The target was Cupin, from the FCB group.

Target sequence: MARVLRSDEIEAKVLSDLAKRRTLTGENLMITRYEVKAGASFETHSHPEEQMGYVIKGKIEFFVGDPEQLYVFEGGTFFHFESNEPHRSHVMEDSMVIDVFSPPRPEYVPEAAG

Starting nanobody (VHH), numbered sequentially along the chain: QVQLQESGGGLVQAGGSLRLSCAASGSTSGILYNGWYRQAPGKQRELLASISNGGRTVYADSVKDRFTISRDNAKNTVYLQINSLKPEDTAVYYCNSEKRISPRLLEAYWGQGTQVTVSS

Every structure and every effect on binding described here was computed by a model that predicts complexes and assesses their interfaces; none was measured.

## Design 1: Y33W

The first substitution replaced Y33, in the binder's CDR1, which hydrogen-bonded to target T44 and packed against target R88. By the model, Y33W was far less likely to bind than the starting nanobody, the initial baseline. No reliable complex emerged, so the new contacts were unknown. The larger indole ring may have fitted poorly between these target residues.

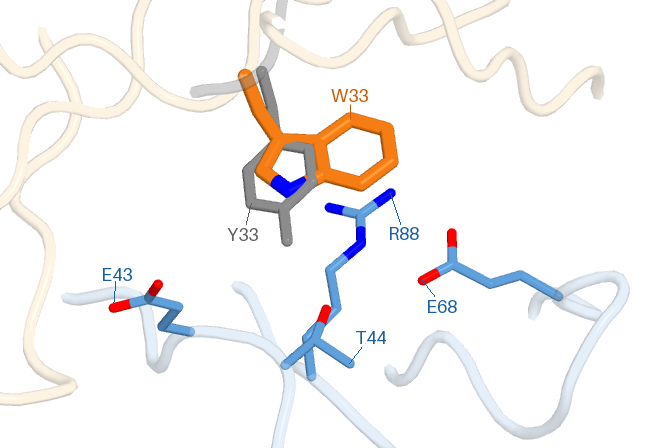
Y33W beside target E43, T44, E68 and R88, with the old side chain in gray, the new one in orange and target residues in blue. These views use one predicted model apiece and draw its polar contacts as dashes; a bond that most other predictions lack is treated as absent in the text.

## Design 2: Y33H

Y33H put a smaller, polar ring in place of the tyrosine that touched target T44 and R88. The predicted likelihood of binding fell steeply, and the model could not place the nanobody with confidence. Histidine can form hydrogen bonds, but its shorter reach may have left its polar atoms without partners.

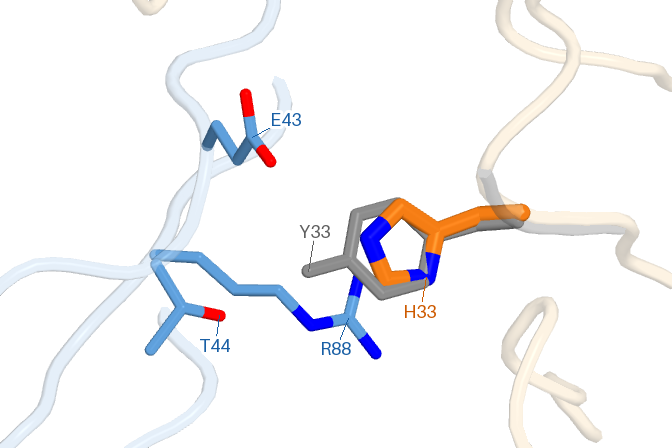
Y33H with target E43, T44 and R88.

## Design 3: L105M

Binder L105, in CDR3, packed against target L15, S16 and F42. With methionine there, the model judged binding about as likely as before, and the baseline was kept. M105 still lay against L15 and F42, and touched A19 instead of S16. Elsewhere, binder R45 gained a backbone hydrogen bond to target K59, while binder Y37 lost its bond to target H90. The largely nonpolar patch seemed to accept either flexible hydrophobic side chain.

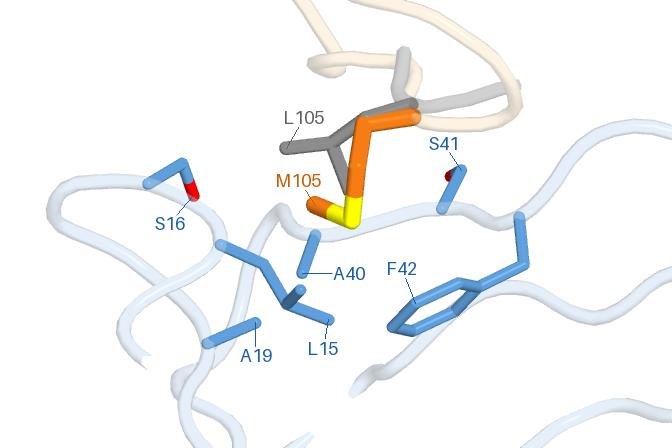
L105M among target L15, S16, A19, A40, S41 and F42.

## Design 4: L106I

L106, also in CDR3, formed a backbone-to-backbone hydrogen bond with target S41 and packed against S41 and E43. Its isomer isoleucine made the design much less likely to bind, according to the model, and the binding geometry became uncertain. Isoleucine branches closer to the main chain, which may have crowded the place where the two backbones met.

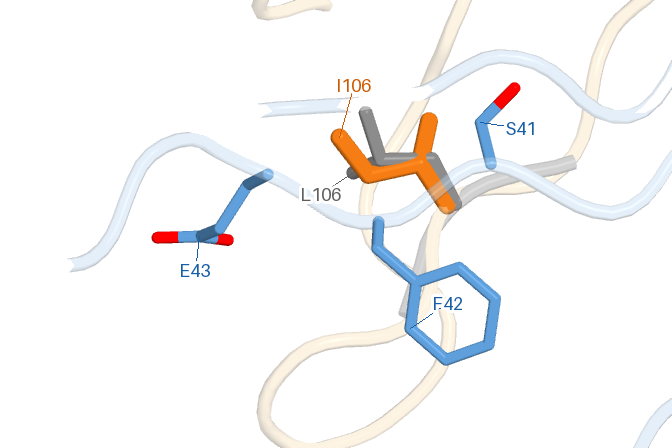
L106I next to target S41, F42 and E43.

## Design 5: E107D

E107D shortened an acidic CDR3 residue that only grazed target G39. The modelled chance of binding was essentially unchanged, and the substitution was not retained. D107 brushed target L18 and G39, and the hydrogen bond from binder Y37 to target H90 disappeared. Neither acid engaged the target closely, which probably explained why length mattered so little.

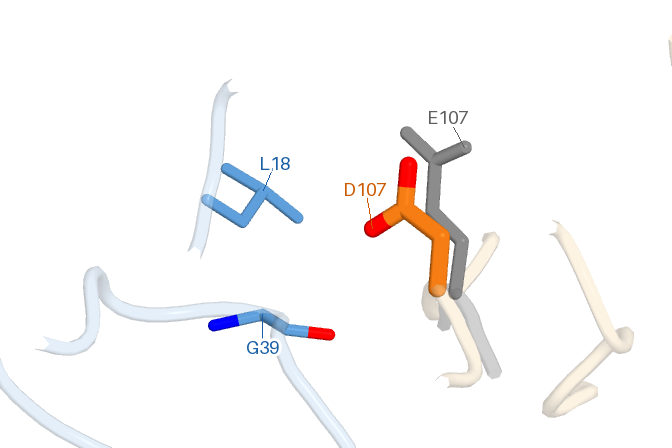
E107D near target L18 and G39.

## Design 6: Y33G

Y33G removed the binder side chain that bonded to target T44 and rested on R88. The model rated this design about as likely to bind as the baseline, which stayed in place. G33 made no consistent contact with the target. The tyrosine's contacts therefore appeared dispensable, suggesting that tryptophan and histidine had introduced something unfavorable of their own.

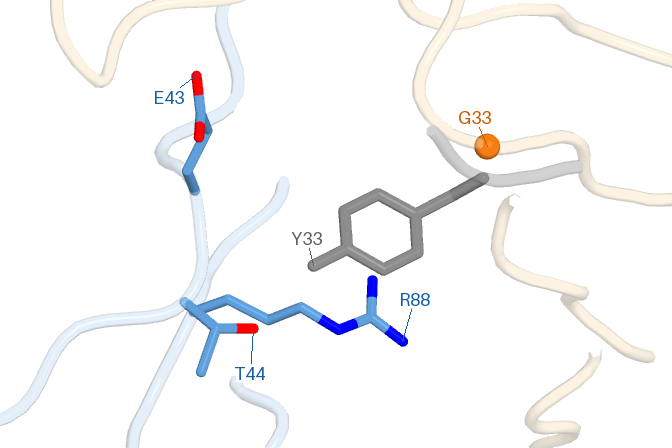
Y33G with target E43, T44 and R88.

## Design 7: L106F

An aromatic ring replaced binder L106, whose backbone paired with target S41 and whose side chain lay against S41 and E43. Binding became far less likely in the prediction, which gave no trustworthy arrangement of the two proteins. Together with L106I, this suggested that the site required leucine's particular shape and that hydrophobicity alone was insufficient.

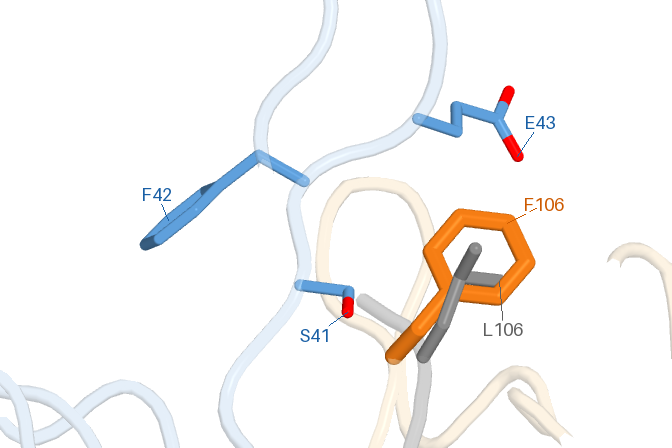
L106F beside target S41, F42 and E43.

## Design 8: Y33F

Y33F kept the binder's ring near target R88 but removed the hydroxyl available for bonding to T44. The design was much less likely to bind, by the model, and had no well-defined docking position. The missing hydrogen bond could not be the whole explanation, since glycine also lacked it. A ring with no polar tip may have suited these polar surroundings less well than an empty space.

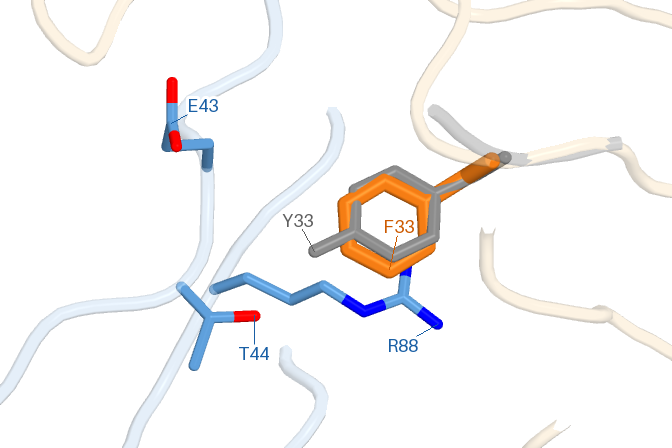
Y33F facing target E43, T44 and R88.

## Design 9: R104K

Binder R104, in CDR3, paired its backbone with that of target E43, and both packed against and hydrogen-bonded to target H45. It also lay near the like charge of target R105. The model found R104K less likely to bind and did not settle on a dependable complex. Because lysine preserved the charge, the loss plausibly reflected arginine's flat guanidinium group, which offers more surface and more hydrogen-bonding options to a histidine.

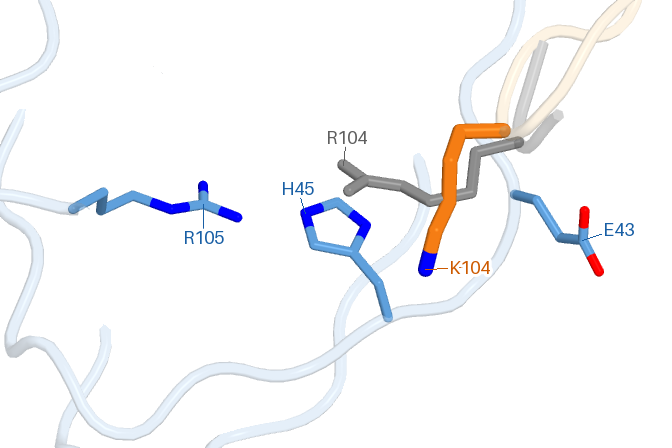
R104K with target E43, H45 and R105.

## Design 10: L32N

In CDR1, binder L32 packed against the acidic target loop residue E43. Exchanging it for asparagine made binding more likely by the model, and L32N became the baseline. N32 hydrogen-bonded to E43, and the neighboring binder residue Y33 gained both packing and a hydrogen bond with the same glutamate. An amide that can donate hydrogen bonds was probably a better partner for this acidic residue than a hydrocarbon.

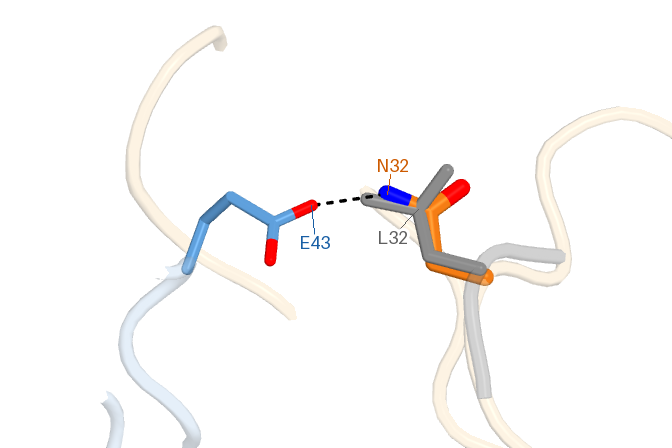
L32N beside target E43.

## Design 11: A108H

A108, in the binder's CDR3, made a backbone-to-backbone hydrogen bond with target G39 and packed against G39 and H90. Compared with the L32N baseline, A108H was predicted to be far less likely to bind. The model offered no convincing placement for it. A bulky imidazole may have been difficult to accommodate so close to H90 while keeping the backbones paired.

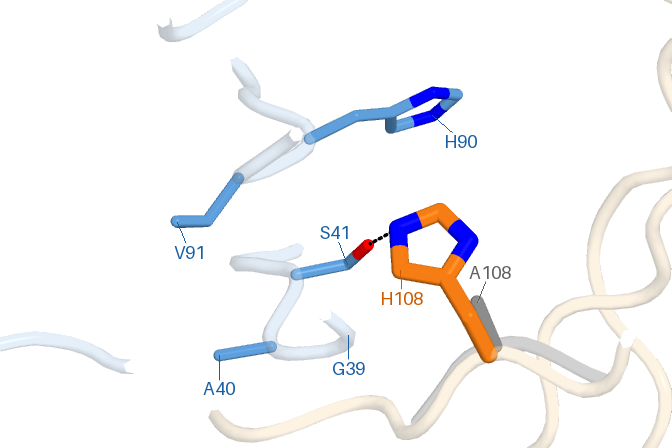
A108H among target G39, A40, S41, H90 and V91.

## Design 12: V58R

Binder V58, in CDR2, rested against target F63 and E68. Arginine in its place lowered the modelled likelihood of binding. R58 formed a salt bridge with target D66, but the valine's packing was gone. Binder Y33 also lost its contacts with target E43 and its hydrogen bond to T44, while binder I101 gained packing on target L18. The new ion pair apparently did not compensate for the lost nonpolar contact and the rearranged interface.

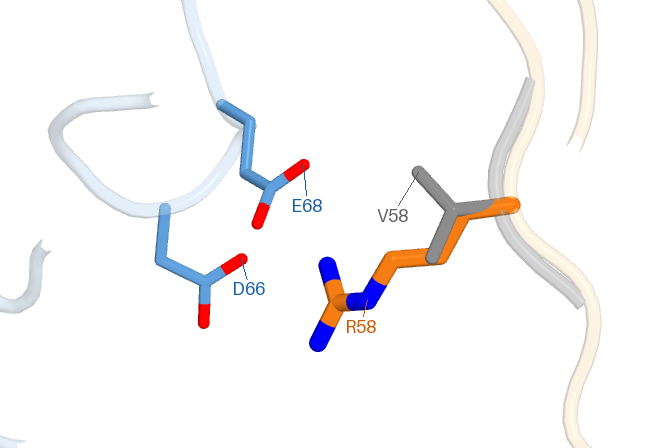
V58R near target D66 and E68, with the old binder superimposed on the new pose.

## Design 13: L105E

L105E introduced an acid where the binder's leucine packed against target L15 and F42. By the model, this design was far less likely to bind, and its position on the target was unresolved. Given that methionine had been tolerated, the probable cause was the cost of pressing a charged, strongly hydrated group onto a hydrophobic patch.

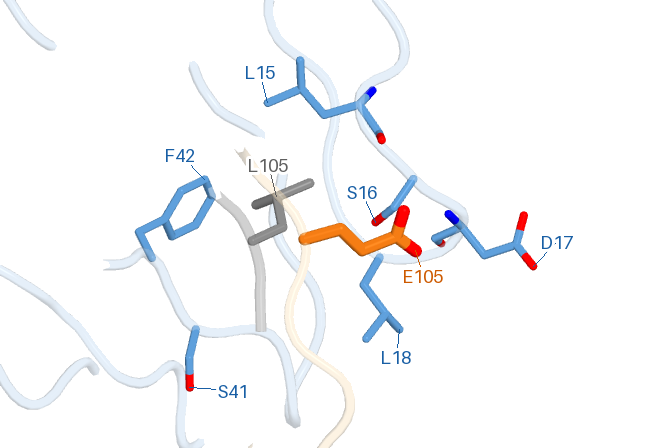
L105E, with the variant overlaid on the earlier design's pose, among target L15, S16, D17, L18, S41 and F42.

## Design 14: E107L

In the L32N baseline, binder E107 packed against target L18. Changing it to leucine sharply reduced the predicted chance of binding and left no credible model of the complex. The known contacts did not explain this, since two leucines might have been expected to pack well. The position may have needed a polar end on its side chain.

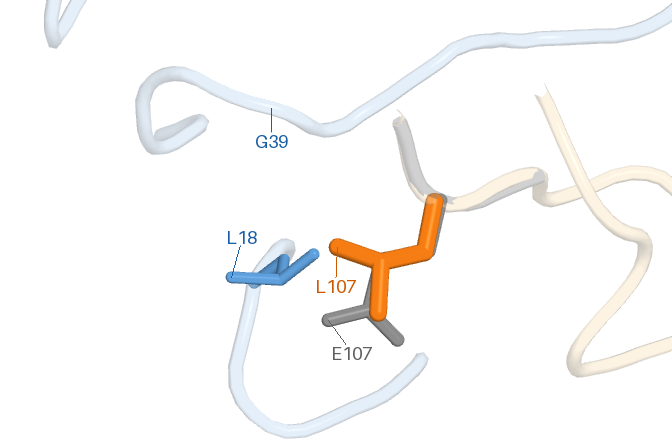
E107L near target L18 and G39.

## Design 15: I101V

I101V trimmed a methyl group from a CDR3 residue that made only glancing contact with target S16. The model considered the resulting design less likely to bind. V101 had no persistent contact with the target. So marginal a contact hardly accounted for the decline, and isoleucine may instead have helped to support the shape of the CDR3 loop.

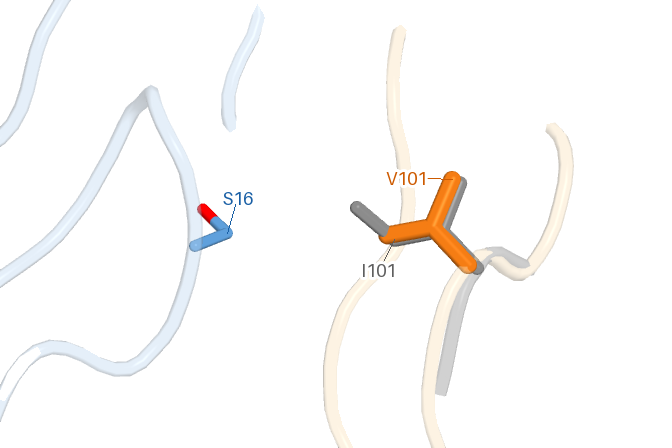
I101V near target S16.

## Design 16: Y33R

With N32 beside it, binder Y33 hydrogen-bonded to target E43 and T44 and packed against E43 and R88. Y33R was much less likely to bind in the model's assessment. R33 sat close to the positive charge of R88, binder N32 lost its bond to E43, and binder Y37 lost its packing against target E61 and M92. Repulsion between the arginines may have disturbed the interface well beyond the substituted position.

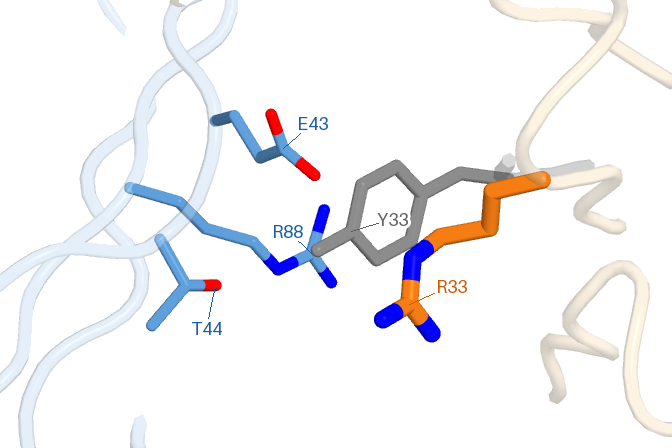
Y33R with target E43, T44 and R88.

## Design 17: E107R

E107R reversed the charge of the binder residue that lay against target L18. The model judged this design far more likely to bind, and L32N/E107R became the baseline. R107 kept the packing on L18 and added a salt bridge with target D17, although binder Y33 lost its hydrogen bond to target E43.

Arginine seemed to suit both residues of this target loop, with a long aliphatic stem for L18 and a positive tip for D17. Simply removing the acid was unlikely to explain the gain, because leucine had also done that.

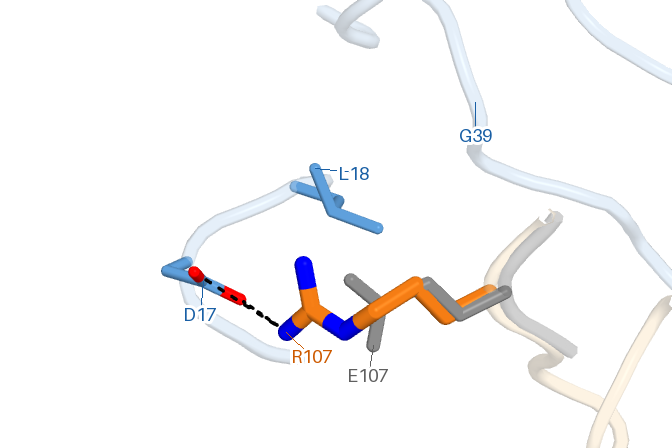
E107R with target D17, L18 and G39.

## Design 18: A108D

In the L32N/E107R baseline, binder A108 packed against target G39 and hydrogen-bonded to it through the backbone. Aspartate raised the predicted likelihood of binding, and the substitution was kept. D108 preserved the G39 contacts and added packing and a hydrogen bond with target H90. Binder Y37 also regained its bond to H90. A short hydrogen-bond acceptor could apparently engage this histidine where the larger ring of A108H had not been accommodated.

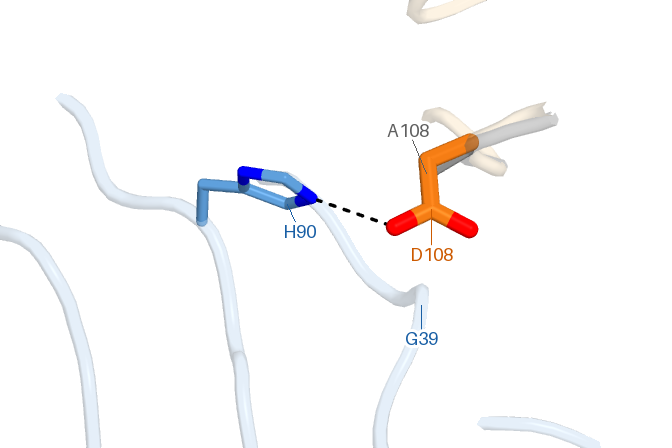
A108D beside target G39 and H90.

## The resulting nanobody

The best design overall was L32N/E107R/A108D. By the model, it was far more likely to bind than the starting nanobody, and its interface was predicted with confidence.

Final sequence: QVQLQESGGGLVQAGGSLRLSCAASGSTSGINYNGWYRQAPGKQRELLASISNGGRTVYADSVKDRFTISRDNAKNTVYLQINSLKPEDTAVYYCNSEKRISPRLLRDYWGQGTQVTVSS

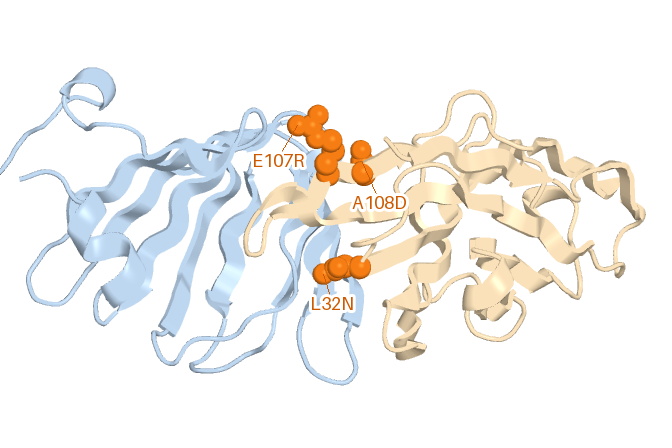
The whole final complex, with the target in pale blue, the binder in pale orange and the side chains that differ from the start as orange spheres.

## What the predictions favored

The predictions favored a CDR3 running alongside the target, with the backbones of binder positions 104, 106 and 108 bonded to target E43, S41 and G39. Position 104 preferred arginine to lysine next to target H45. Position 105 needed a hydrophobic side chain, leucine or methionine, against target L15 and F42, while position 106 preferred leucine to both isoleucine and phenylalanine.

The gains came from matching polar target residues while preserving that pairing: asparagine at binder position 32 for E43, arginine at 107 for D17 and L18, and aspartate at 108 for H90.

Binder Y37 and L47 in the framework, and V58 in CDR2, covered the surface formed by target E61, F63, L70 and M92, with binder W110 also resting on M92. Polar links joined binder Q44 to target K59, S50 to R88, R56 to D66, E98 to S41 and R100 to E43. Of these binder positions only 58 was varied, so the importance of the others remained untested.

At binder position 33, the predictions accepted tyrosine or glycine but disfavored other rings and a positive charge beside target R88. They also argued against an acid at 105, leucine at 107, histidine at 108, shortening I101, and giving up the packing of V58 for a salt bridge.